The target was an OmpA-like domain-containing protein from Cytophagales.

Target sequence: MKRITLLALLSLICHLSFAQKYKAVRVSIYFGGGSYYIDAEQRQDIVKAIESIKDLSKYQISITSHTDNIGGKEYNEWLSKMRSEAVLKQLIENEIKKNKVLIKDFGQDNPLHDNDSHSGRIRNRRVDLLFSPLNM

Starting minibinder sequence: DAEKELDKGPDVYRKLGAKLLKDKESPAMKAVAAFHKIIHALKKPNGEKVLKKAVAELKKQIKKMKPEDRKLILKYMKIELAEDVLDAKEKAKQ

Co-folded model of the target and the binder:
């Protein structure tokens, strides 16, 4: 077996093994209108996501909060902040430091779904918690 | 009529949002939080303890408010209840 071919194969095996270890994890938390309360089932989803990650130091943690367009700019700026703070509190209770978490509070801006339909507005009342691999 | 109540909303939300952004420890902030705990507790089979505590907190905070703020919070609660009704109707269509 040629030395160059063996080194290339070993490099590929190492790369594939590393890539499979560190996968993105996403938890989406949904809220009733005007609410920033996280129910017990969704709190458990957050805990399970944290427990699924063997080495949090290898991850960027981000919280992105959204509202629908009901309530206008000021109210929804406040509401998205309260939603992200509720998720952050869950992370802190599970021993994640605040300085490891990137927060983006969009209020009603940059909606993920159509605000012109009721079902789209329901889906916009959310926070996305994302654990992204730092080196992948 | 839930849809009529939502039409009253833009001015109420604008005024309330400005207050909530300005003072995070206000009676208005605490009343909004308590109100939503009430709504959540009403939907749970074992919510009576949380409900009783949340109702007491809402009453406490409303008593601390100036009359104009009480009026604003009452309008807000009516609009939010109307939205909750419409959300329930939409989910039932699934």
């Amino acid at each position: 077996m040629k030395r160059i071919t063996l080194l290339a194969l070993l490099s590929l095996i190492c790369h594939l093994s590393f890539a499979q270890k560190y996968k993105a994890v996403r938890v989406s938390i949904y809220f009733g209108g005007g609410s920033y309360y996280i129910d017990a089932e969704q709190r458990q989803d957050i805990v399970k996501a944290i427990e699924s990650i063997k080495d949090l130091s290898k991850y960027q943690i981000s919280i992105t909060s959204h509202t629908d367009n009901i309530g206008g700019k000021e109210y929804n700026e406040w509401l998205s902040k309260m939603r992200s703070e509720a998720v952050l509190k869950q992370l802190i209770e599970n021993e994640i430091k605040k300085n490891k978490v990137l927060i983006k509070d969009f209020g009603q801006d940059n909606p993920l779904h159509d605000n012109d339909s009721h079902s789209g507005r329901i889906r916009n009342r959310r926070v996305d918690l994302l654990f992204s691999p730092l080196n992948m | 009529d839930a849809e009529k109540e939502l039409d009253k909303g833009p001015d109420v939300y604008r005024k309330l949002g400005a207050k909530l952004l300005k003072d995070k420890e206000s009676p208005a902030m605490k009343a909004v939080a308590a109100f939503h705990k009430i709504i959540h507790a009403l939907k749970k089979p074992n919510g009576e303890k949380v409900l009783k505590k949340a109702v007491a907190e809402l009453k406490k905070q409303i008593k601390k408010m100036k009359p104009e703020d009480r009026k604003l919070i009452l309008k807000y609660m009516k609009i939010e209840l109307a939205e909750d009704v419409l959300d329930a109707k939409e989910k039932a269509k699934q």

All structures and changes in binding described here were predicted by computation, and none was measured.

The first round swapped A to Y at position 33, in the binder's second helix, and predicted affinity decreased as a result. Neither the starting design nor the variant could be placed reliably on the target, so no contact explained the difference. The starting design remained the baseline.

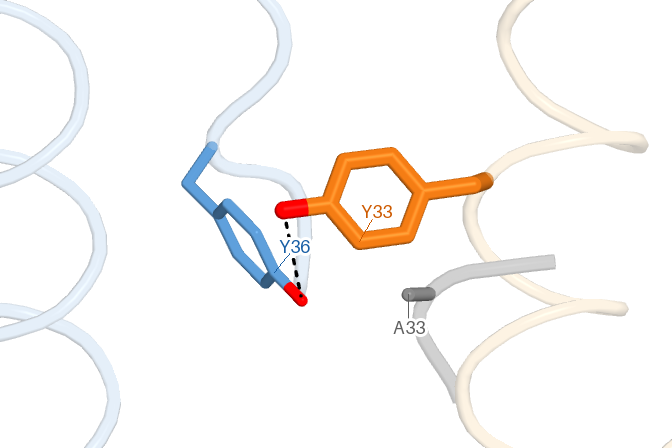
A to Y at position 33, with the old side chain in gray, the new one in orange and target Y36 in blue. In every panel, a dashed line is a polar contact in that particular model; the discussion ignores those that don't recur across predictions.

After a swap of E to R at position 90, in the fourth helix, modelled affinity for the target was reduced. The charge reversal left the binding mode as uncertain as before, with no contacts to interpret, and was not retained.

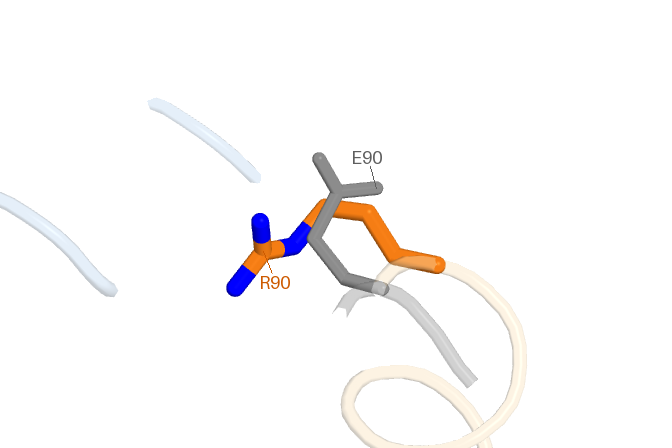
E to R at position 90, with the old binder laid onto the new pose and no target residue near enough to draw.

For M to H at position 29, in the second helix, the computed call was better binding. The binder now adopted a well-defined pose, in which its H29 rested against target W78. An imidazole ring may have suited the flat indole surface better than a flexible methionine did, although the earlier contacts were unknown. This design became the baseline.

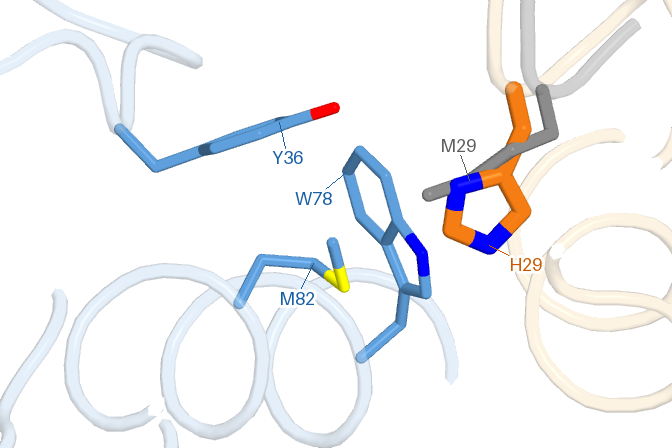
M to H at position 29, shown with target Y36, W78 and M82.

According to the model, K to Y at position 37, also in the second helix, likely diminished binding greatly. The binder's lysine had lain against target Y37, and with tyrosine there the complex lost its defined arrangement. A lysine can drape its methylene groups across an aromatic ring, a fit that the broader, stiffer tyrosine perhaps could not reproduce.

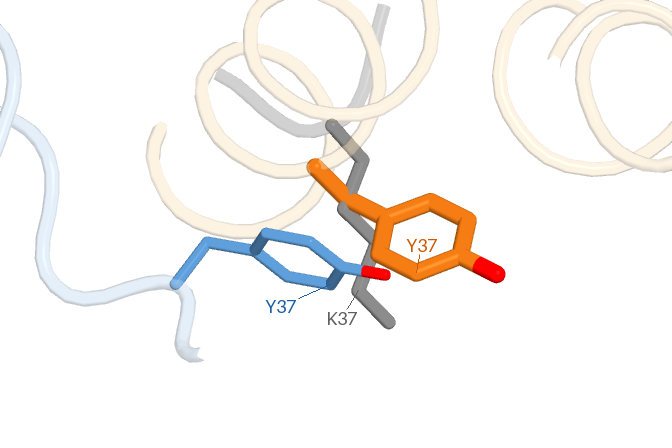
K to Y at binder position 37, with the variant laid onto the earlier pose beside target Y37.

With H swapped to I at position 40, recognition of the target was expected to deteriorate. This second-helix histidine had contacted target Y37 and D39, whereas the variant had no dependable placement. Histidine offers both a ring for an aromatic neighbour and polar atoms for an acidic one, and a purely nonpolar side chain was probably a poorer match.

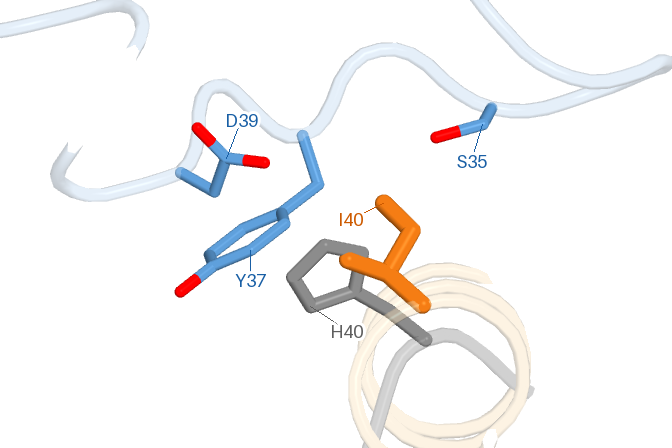
H to I at position 40, shown with target S35, Y37 and D39.

As a result of swapping L to P at position 21, in the first helix, predicted affinity fell sharply. The leucine had packed against target W78, and no clear binding mode survived its replacement. Proline lacks the amide hydrogen needed for helical hydrogen bonding, so it may have distorted the helix as well as removing a hydrophobic contact.

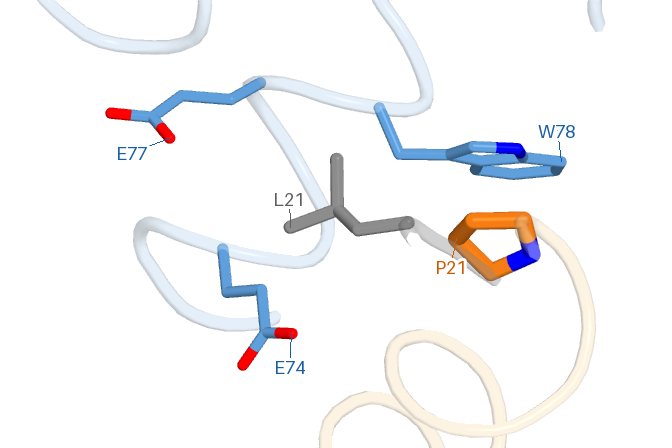
L to P at position 21, shown with target E74, E77 and W78.

Following H to T at position 36, in the second helix, computed affinity was reduced. The histidine had sat against target G34 and S35 and formed a hydrogen bond to the G34 backbone. The variant's position on the target was uncertain, plausibly because threonine was too short to reach that loop.

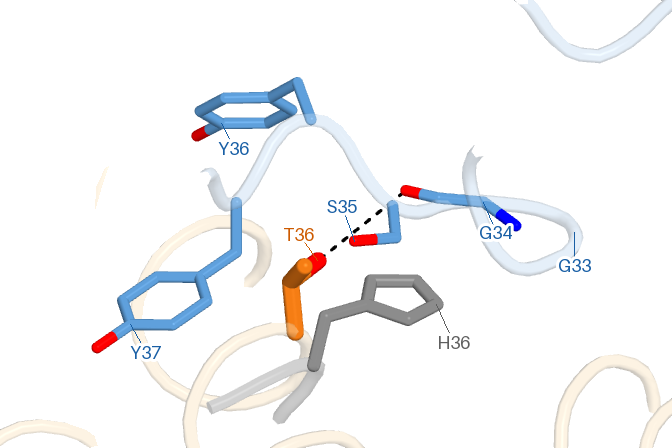
H to T at position 36, shown with the target loop from G33 to Y37.

For D to K at position 87, in the fourth helix, the prediction was much worse binding. The aspartate had made a salt bridge with target R125, a hydrogen bond to target H118 and a packing contact with target I122. The lysine variant found no settled pose, consistent with attraction to the arginine turning into repulsion.

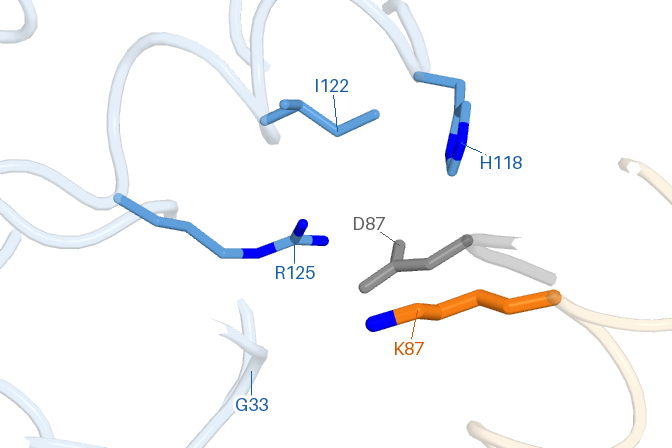
D to K at position 87, shown with target G33, H118, I122 and R125.

The model indicated that L to K at position 20, in the first helix, likely diminished binding. The leucine had no persistent contact with the target, so lost contacts did not explain why the pose became uncertain. It may instead have supported the binder's own fold, a role poorly suited to a charged residue.

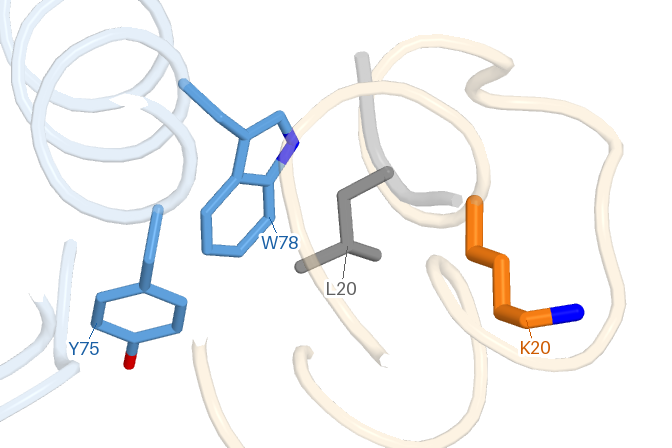
L to K at position 20, with the variant laid onto the earlier pose near target Y75 and W78.

On swapping G to K at position 17, also in the first helix, recognition was predicted to deteriorate markedly. The glycine had only grazed target E74, and the variant could not be positioned with confidence. Although lysine might in principle pair with that glutamate, there may have been too little room for a long side chain.

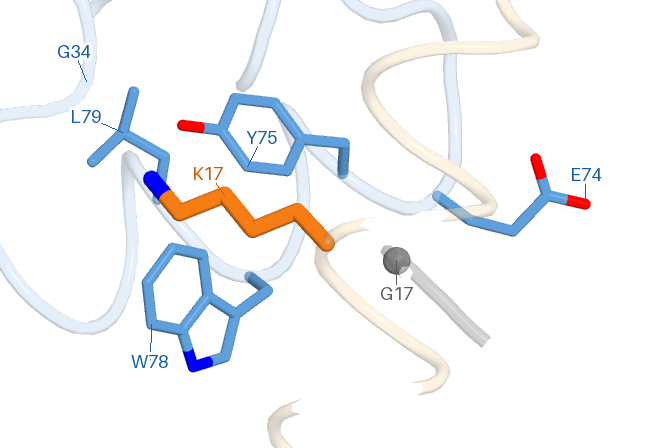
G to K at position 17, with the variant laid onto the earlier pose among target G34, E74, Y75, W78 and L79.

The next round swapped D to R at position 87, and modelled affinity decreased steeply. The aspartate's interactions with target H118, I122 and R125 again gave way to an ill-defined complex. Lysine and arginine had now fared alike, which suggested that positive charge, perhaps together with added length, was unsuitable beside target R125.

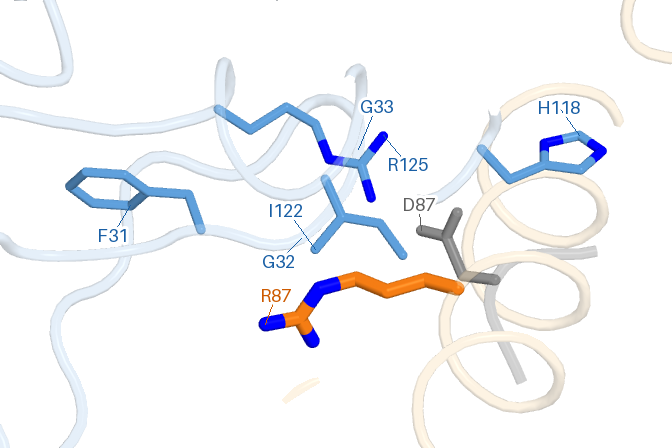
D to R at position 87, shown with target F31 to G33, H118, I122 and R125.

After H to N at position 29, predicted affinity was lower. The histidine had leaned on target W78, and without it the binding mode was once more unresolved. Asparagine retains some of histidine's hydrogen-bonding ability but, like the original methionine, has no ring, so the ring seemed to be what mattered.

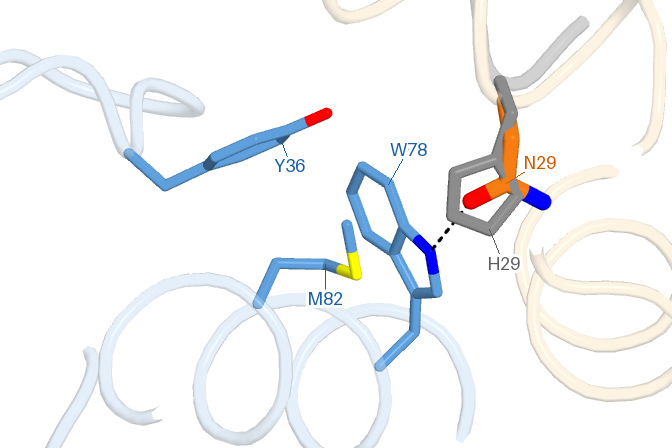
H to N at position 29, shown with target Y36, W78 and M82.

For G to W at position 17, the computed verdict was far worse binding. The glycine's glancing contact with target E74 was replaced by no reliable interface at all. Since a charged and an aromatic side chain were both very costly here, crowding was the simplest inference, though no small replacement was tested.

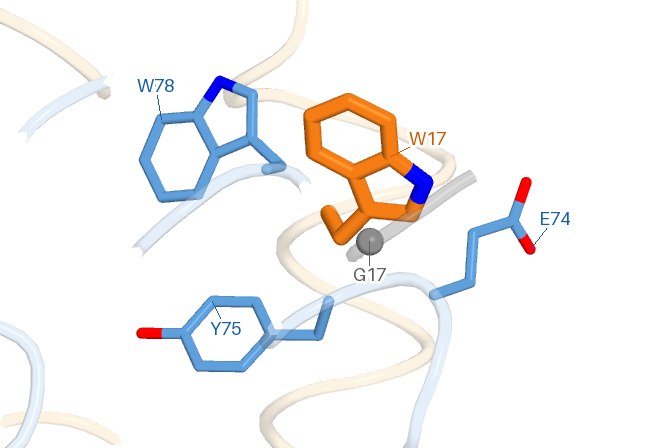
G to W at position 17, shown with target E74, Y75 and W78.

By the model's account, L to F at position 21 likely weakened binding severely. Phenylalanine preserved the hydrophobic character of the leucine that had met target W78, yet the variant had no trustworthy pose. Taken with the proline result, this implied that the site depended on leucine's shape and that hydrophobicity alone was insufficient.

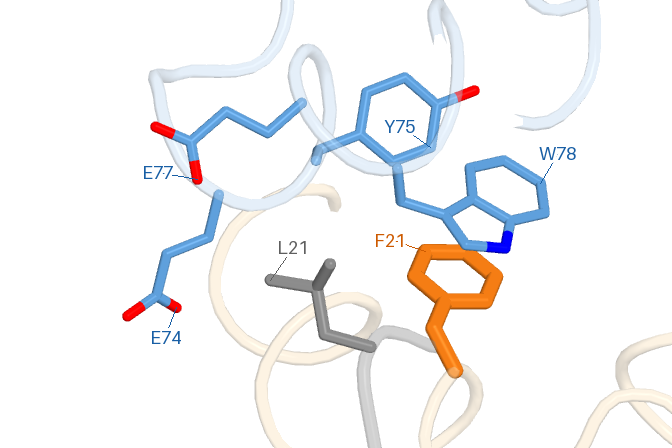
L to F at position 21, shown with target E74, Y75, E77 and W78.

With H swapped to Y at position 36, recognition was expected to deteriorate greatly. The histidine's fit against target G34 and S35, including its backbone hydrogen bond, had no defined counterpart in the variant. Tyrosine was perhaps too long where threonine had been too short. The baseline still differed from the start only by H29.

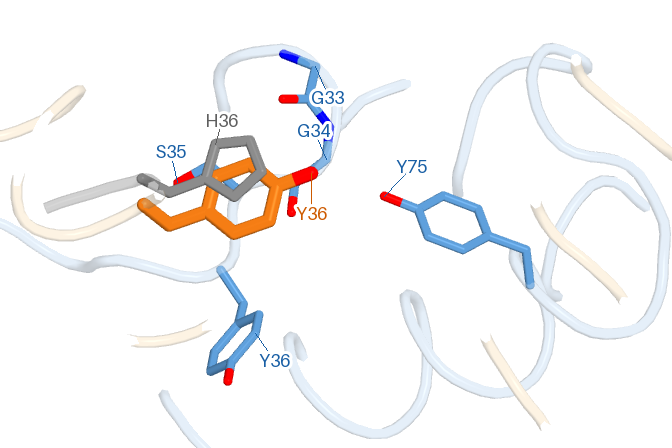
H to Y at position 36, with the variant laid onto the earlier pose beside target G33 to Y36 and Y75.

As a result of swapping A to L at position 18, in the first helix, predicted affinity increased greatly. The alanine had scarcely reached target E74, whereas leucine packed against target E74, Y75 and W78, probably burying more of this largely aromatic surface. Contacts also shifted further along the helix. Binder D11 gained packing and a backbone hydrogen bond with target G71, and binder R14 came against target I70, while binder Y13 lost its contacts with target I70, G71 and Y75. The swap was carried into the baseline.

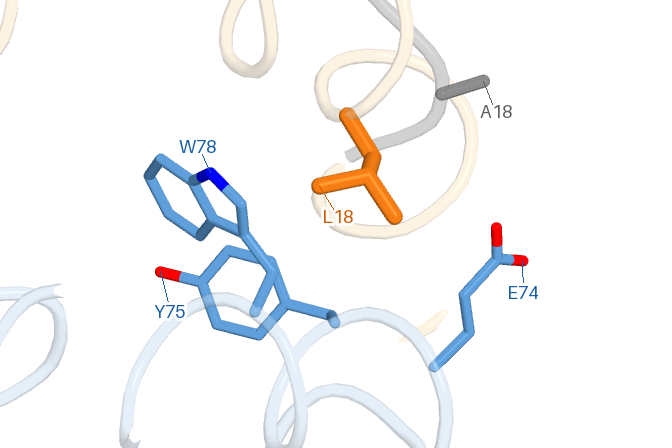
A to L at position 18, with the old binder laid onto the new pose beside target E74, Y75 and W78.

After P to L at position 10, in the same helix, modelled affinity was much improved. Both residues packed against target I70, so the changes in partners lay elsewhere. Binder E3 gained a hydrogen bond to target H118, and binder D7 gained a contact with target I70 and a salt bridge with target R121. Binder D11, R14 and H40 ceased to pack against target G71, I70 and D39, respectively. Removing proline may have regularized the helix and brought its N-terminal end within reach of the target. This variant became the baseline.

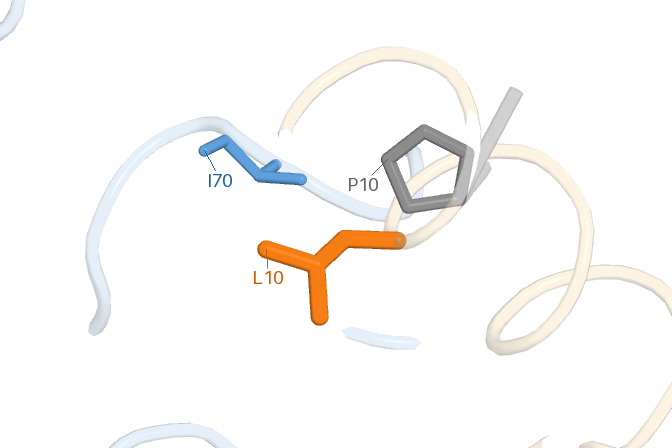
P to L at position 10, shown with target I70.

For D to P at position 7, also in the first helix, the predicted call was far worse binding. The aspartate had touched target I70 and paired with target R121, whereas proline made no lasting contact. Also lost were the hydrogen bond from binder E3 to target H118, the salt bridge from binder R14 to target D68 and the packing of binder K15 against target G71. New contacts of binder H40 with target D39 and binder Y76 with target Y75 did not compensate. Loss of the charge and disruption of the helix could both have contributed, and the swap was discarded.

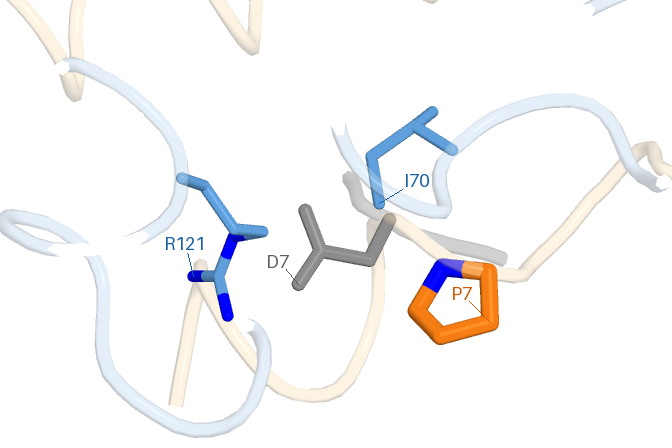
D to P at position 7, shown with target I70 and R121.

The best design overall therefore combined M to H at position 29, A to L at position 18 and P to L at position 10. It was predicted to bind far better than the start, through a confidently modelled interface.

Final minibinder sequence: DAEKELDKGLDVYRKLGLKLLKDKESPAHKAVAAFHKIIHALKKPNGEKVLKKAVAELKKQIKKMKPEDRKLILKYMKIELAEDVLDAKEKAKQ

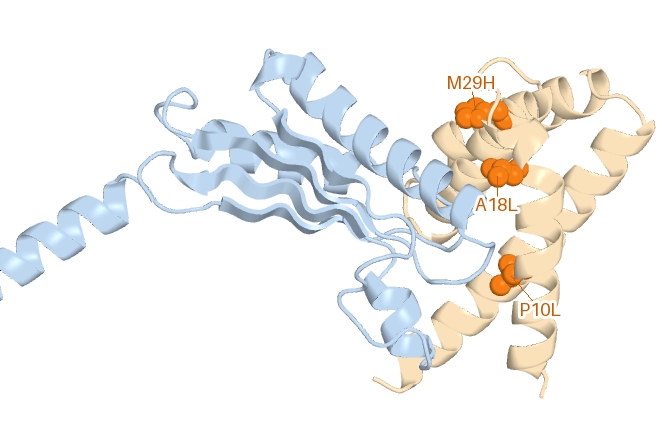
The whole final complex, with the target in pale blue, the binder in pale orange and the side chains that differ from the start as orange spheres.

Taken together, the predictions favored a first helix that presented aliphatic side chains to the target's exposed hydrophobic residues: leucine at position 10 against target I70, at 18 against target Y75 and W78, and at 21 against target W78. Glycine was preferred to either large residue tried at position 17. Charged residues accompanied this strip, with binder D7 paired to target R121 and binder R14 to target D68.

On the second helix, the predictions favored histidines, whose compact rings can both pack and form hydrogen bonds. In the final complex, binder H29 bonded to target Y36 instead of resting on target W78, binder H36 bonded to the backbone of target G34, and binder H40 bonded to target D39 while joining binder K37 against target Y37. On the fourth helix, an acidic residue was preferred at position 87, facing target H118 and R125. Further salt bridges linked binder K24 to target E85, binder K44 to target D39 and E41, and binder E83 to target R125, but no round tested their importance.

The predictions disfavored proline at binder positions 7, 10 and 21, positive charge at 20, 87 and 90, and large side chains at 17. They also ran against phenylalanine at 21, tyrosine at 33, 36 and 37, and loss of the histidine ring at 29, 36 or 40. Added bulk was most clearly favored at position 18, where a small residue had fallen just short of the target's aromatic surface.